Mutating a minibinder against a Winogradskyella lipocalin-like protein

The target is a lipocalin-like protein from Winogradskyella: MLFGLVTTSMVSQEIHSQYVYKKEKLKQKSTNGISWNYVDSDSLVLYKNGTFHRTKFYHYHSIIYSELKGHWNIENSTLILKLTLEKDDRLDNHWTEINTALTYRIKKRKIKPINGFEFYAIRNLKRVKD

The starting binder is: SKREKIEELEAAVKELLDAVESGKIPANEIELENLKDQYEMVKSVKEKGLDDPDYKKRGLLHMEKYFDFIAFDFGDNPKAKKIIDAIEENLKEL

All structures here are predicted, and each effect reflects a computed score for the interface rather than a measurement.

The first variant, Y55L with F69K, scores below the starting design. Binder position 55 trades target F119 for F117, while K69 keeps the phenylalanine's contacts with target Y58 and Y60 but loses I64, and the binder shifts. A positive charge may suit this aromatic patch poorly, though the two mutations cannot be separated.

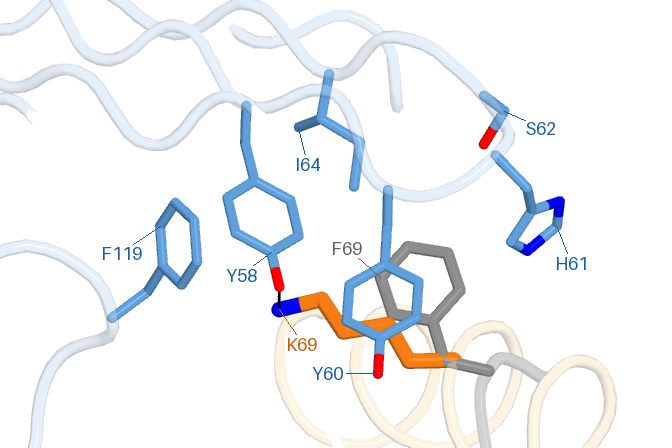
F69K beside target Y58, Y60 and I64, with the old side chain gray, the new one orange and target residues blue. Here and below, any dashes link polar atoms that lie close in one sampled model; the text goes by what most predictions agree on, which may be fewer bonds.

E31N with L61K leaves the score about level, so the starting design remains the parent. Binder N31 gives up the glutamate's hydrogen bonds to target T31, while K61 rests against target L91 as the leucine did, plausibly through its aliphatic stem.

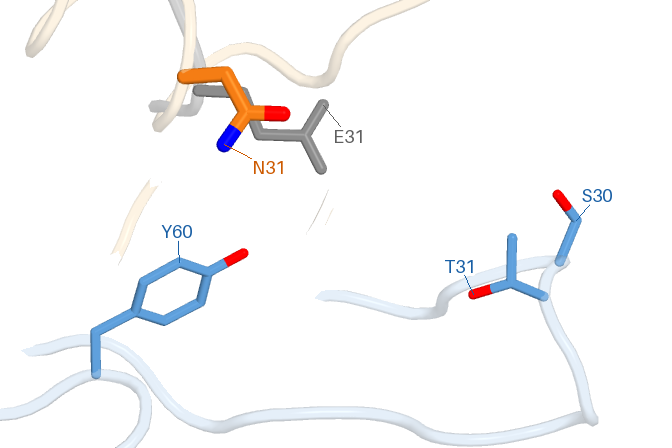
E31N with target S30, T31 and Y60.

Pairing H62R with F69N also makes little difference and is not kept. Binder R62 exchanges a hydrogen bond to the target F119 backbone for one to S66 and a salt bridge with D88. Binder N69 loses target I64 but hydrogen-bonds to Y58 and the H61 backbone. New polar contacts may offset the lost packing.

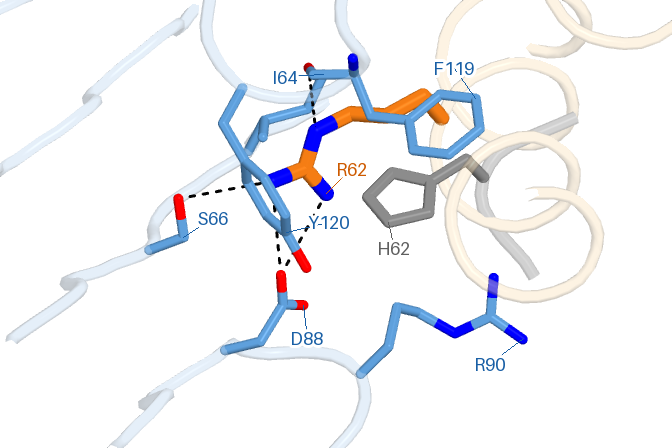
H62R among target S66, D88, F119 and Y120.

Together, H62K, F69E and F74L are predicted to stabilize the complex, and this variant becomes the parent. Binder K62 loses the histidine's hydrogen bond but forms salt bridges with target E86 and D88, despite lying near R90. Binder E69 replaces aromatic packing with hydrogen bonds to the target H61 and S62 backbone, a natural partner for a carboxylate. Binder L74 reaches target T31, where F74 had no lasting contact. Any of the three could contribute.

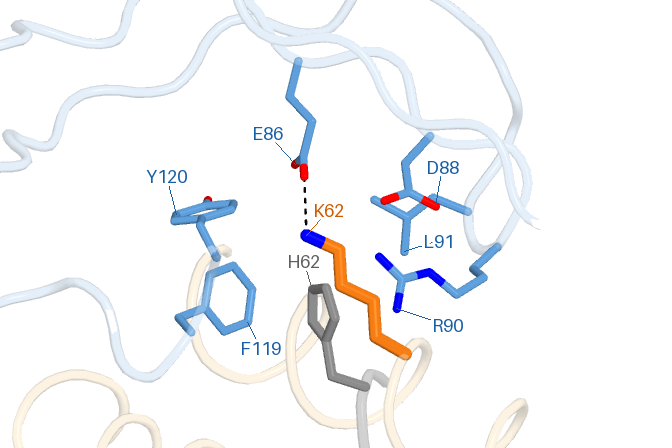
H62K near target E86, D88, R90 and L91.

With R58Y and E69K, the modelled interface deteriorates sharply, and the binder can no longer be placed reliably. In the parent, R58 pairs with target E86 and E69 hydrogen-bonds to the target loop at H61 and S62. Tyrosine lacks the charge for the first role, and lysine's side chain cannot accept hydrogen bonds, so both anchors are probably lost.

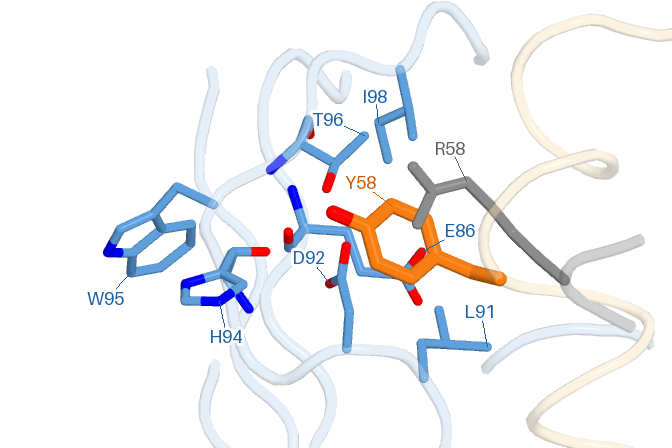
R58Y laid onto the parent's pose, near target E86, L91 and T96.

The combination of M41T, R58D and K62R scores far below the parent, again without a dependable pose. Threonine shortens a side chain that lay against target F119, and D58 would put a negative charge where arginine paired with target E86. Since binder R62 was tolerated earlier, suspicion falls more on the other mutations, particularly the repeated loss of R58.

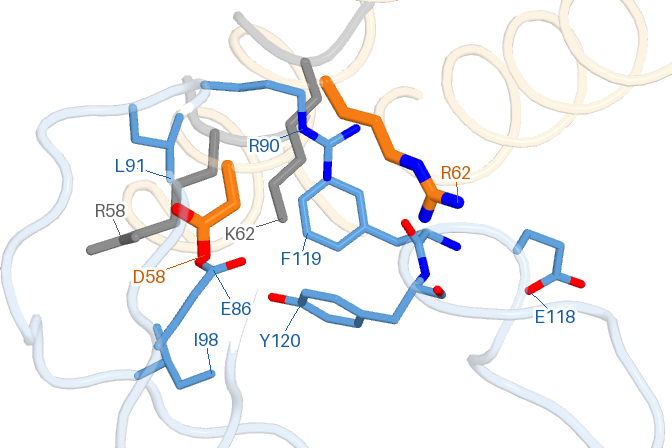
K62R and R58D superimposed on the parent's pose, with target E86, R90 and F119.

N34F, G59I and K62E are predicted to destabilize the complex. Binder F34 swaps a hydrogen bond to target Y58 for packing against Y38, Y58 and Y60, and I59 meets target E118. Binder E62 loses the salt bridges to target E86 and D88. Reversing the charge beside these acids may outweigh the added packing.

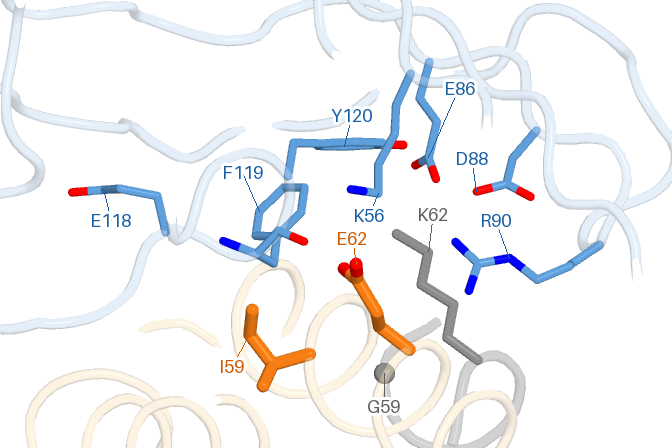
K62E and G59I with target E86, D88, E118 and F119.

The modelled interface improves with E69F and D76E, and both are carried forward. The restored binder F69 gives up the loop hydrogen bonds but lies against target Y58, Y60, H61, S62 and I64. Binder E76 only grazes target N32, while D76 had no stable partner. The broad packing looks favorable, but these contacts do not settle which mutation helps.

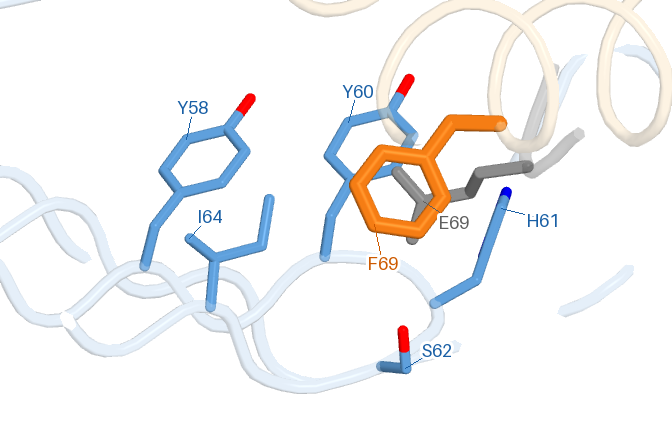
E69F against target Y58, Y60, H61, S62 and I64.

D73T with E76V scores far below the new parent. Binder D73 hydrogen-bonded to target S30, Y60 and H61, whereas T73 merely leans on Y60. Binder V76 finds no lasting contact, and binder E29 loses its salt bridge to target K25. The missing hydrogen bonds may matter, as may placing valine in a binder loop.

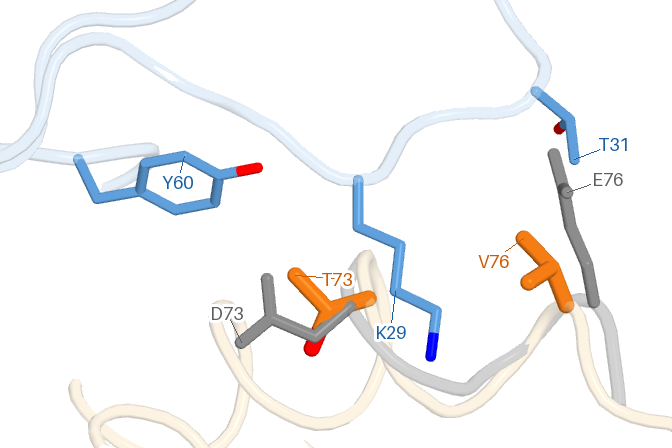
D73T and E76V near target K29, T31 and Y60, with the parent laid onto the variant's pose.

For E29Y with G59I, the prediction is a strong destabilization. Binder E29 formed salt bridges with target K23 and K25, while tyrosine offers only a hydrogen bond to K23. Binder I59 adds contacts with target F117 and E118. Lost charge pairing is a plausible cause, but G59I also appeared in an earlier lower-scoring variant.

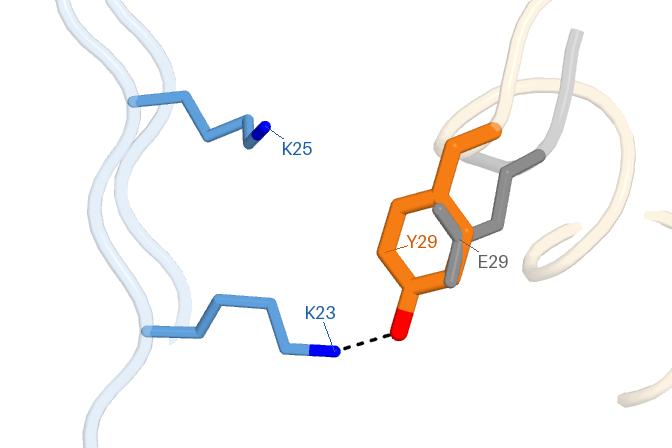
E29Y beside target K23 and K25.

Q38R with M41L scores below the parent. Binder position 38 moves its hydrogen bond from target Y120 to Y58 and brings a positive charge close to target R123. Position 41 moves from target F117 to E118 and F119. Repulsion may contribute, along with the accompanying loss of binder E29's salt bridges.

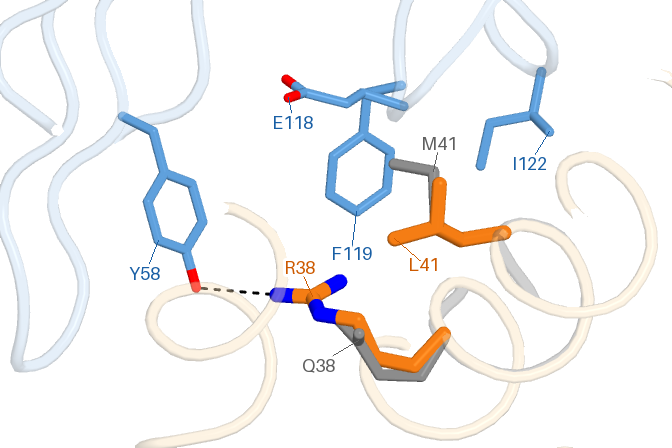
M41L and Q38R near target Y58, E118 and F119, with the parent overlaid on the variant's pose.

A variant carrying F69I and D73T scores about the same as the parent, which stays. Binder I69 retains only target Y60 and S62 from the ring's contacts. Binder T73 loses the aspartate's hydrogen bonds but still lies against target Y60 and H61, and its backbone bonds to that of target N32. Threonine is thus tolerated here, suggesting that the earlier drop involved E76V or depended on the combination.

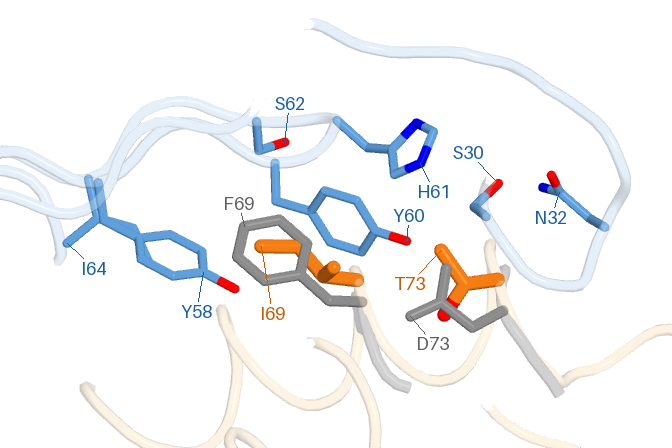
D73T and F69I with target N32, Y60, H61 and S62.

N28A, E33K and Y66T make the modelled interface deteriorate greatly, and the binder adopts a different pose. Binder A28 loses the hydrogen bond to the target K29 backbone, and T66 loses the tyrosine's packing against target Y58 and I64. Binder E33 paired with target K23 and R123, whereas K33 sits by target P113, I114 and I122, perhaps driven away by like charges.

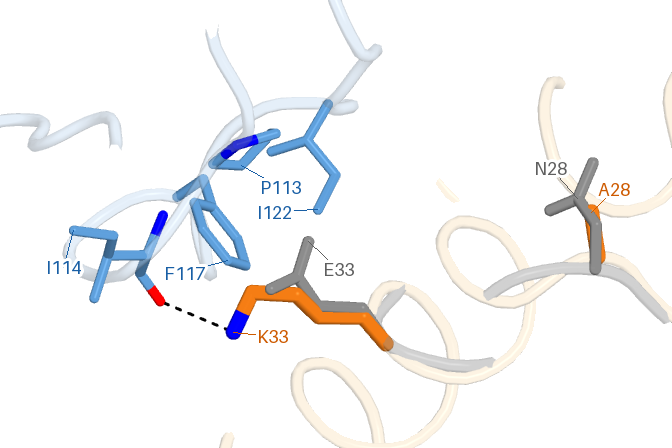
E33K and N28A with target P113, I114 and I122, the parent laid onto the variant's pose.

P26L, Y55F and K62H together score far below the parent. Binder position 26 still only brushes target T31, and F55 adds contact with target F119. Binder H62 loses the salt bridge to target E86 and hydrogen-bonds to R90 instead. This fits a preference for positive charge at position 62, although the contacts do not readily explain so large a drop.

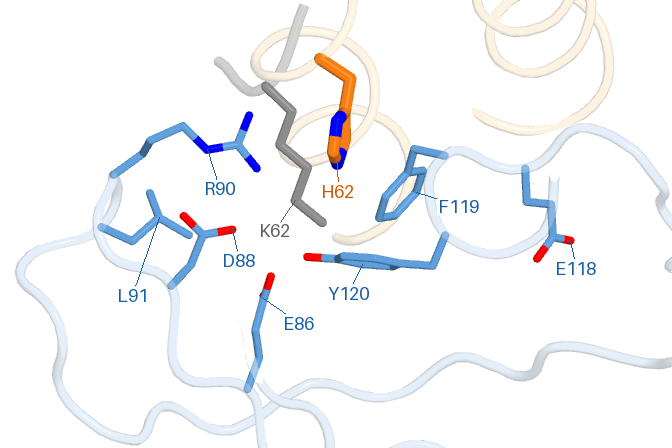
K62H among target E86, D88, R90 and F119.

Combining A27L, I30V and D37S is predicted to destabilize the complex severely. Binder I30 nestled among target K25, Q28, Y38 and Y60, but in the altered pose V30 lies against target P113 and I122. Binder S37 loses the salt bridge to target R123, and L27 has no steady partner. Trimming a hydrophobic anchor while removing a charge pair may release this helix.

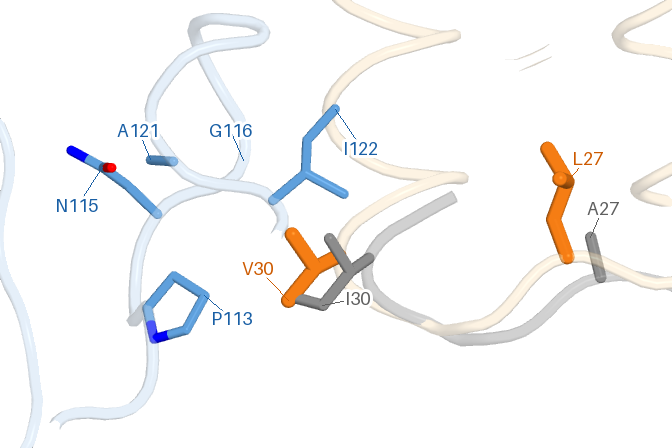
I30V and A27L near target P113 and I122, with the parent superimposed on the variant's pose.

F69E with F72Y scores above the parent and is kept. Binder E69 regains its hydrogen bonds to the target H61 and S62 backbone and adds one to Y58, while preserving much of the ring's packing. Binder Y72 trades target I34 for packing against N32 and W36. Exchanges between F69 and E69 have accompanied gains in both directions, so the partner mutations or the surrounding context probably matter.

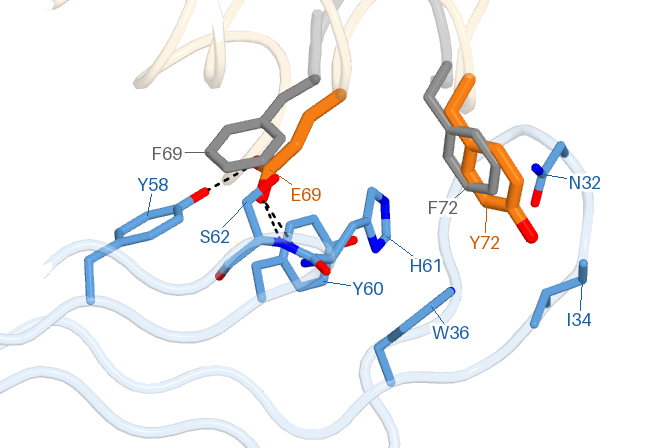
F69E and F72Y with target N32, W36, Y58, H61 and S62.

This variant is the best overall and scores far above the start. It carries H62K, F69E, F72Y, F74L and D76E: SKREKIEELEAAVKELLDAVESGKIPANEIELENLKDQYEMVKSVKEKGLDDPDYKKRGLLKMEKYFDEIAYDLGENPKAKKIIDAIEENLKEL

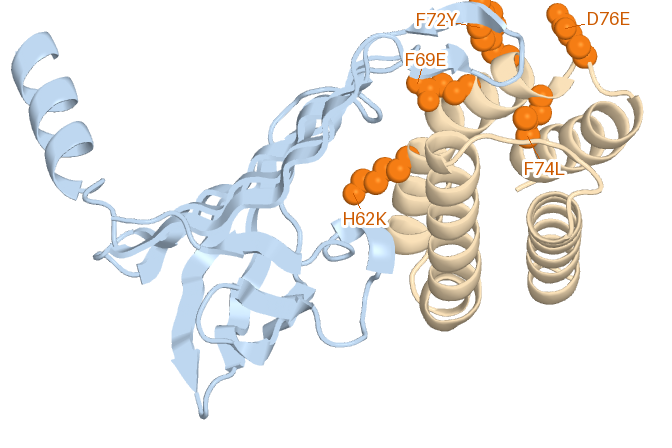
The final complex, with the target pale blue, the binder pale orange and side chains that differ from the start as orange spheres.

The predictions favor a binder that matches two oppositely charged regions of the target and covers its aromatic patch. On binder helix 2, that means acidic E29, E33 and D37 facing target K23, K25 and R123, with hydrophobic I30 against target Y38 and Y60 and M41 against target F119. Just before this helix, N28 hydrogen-bonds to the target backbone. On helix 3, basic R58 and K62 face target E86, while aromatic Y66 covers target Y58 and I64, and Y72 meets target W36 and H61. Binder position 69 accommodates either a hydrogen-bonding glutamate or a broadly packing phenylalanine, and D73 and L74 engage target S30 and T31.

The predictions disfavor replacing binder R58, removing the acids of helix 2, reversing the charge at 62, or introducing lysine at 69, arginine at 38, isoleucine at 59 or valine at 76. Each of these preferences is inferred from mutations made in combination.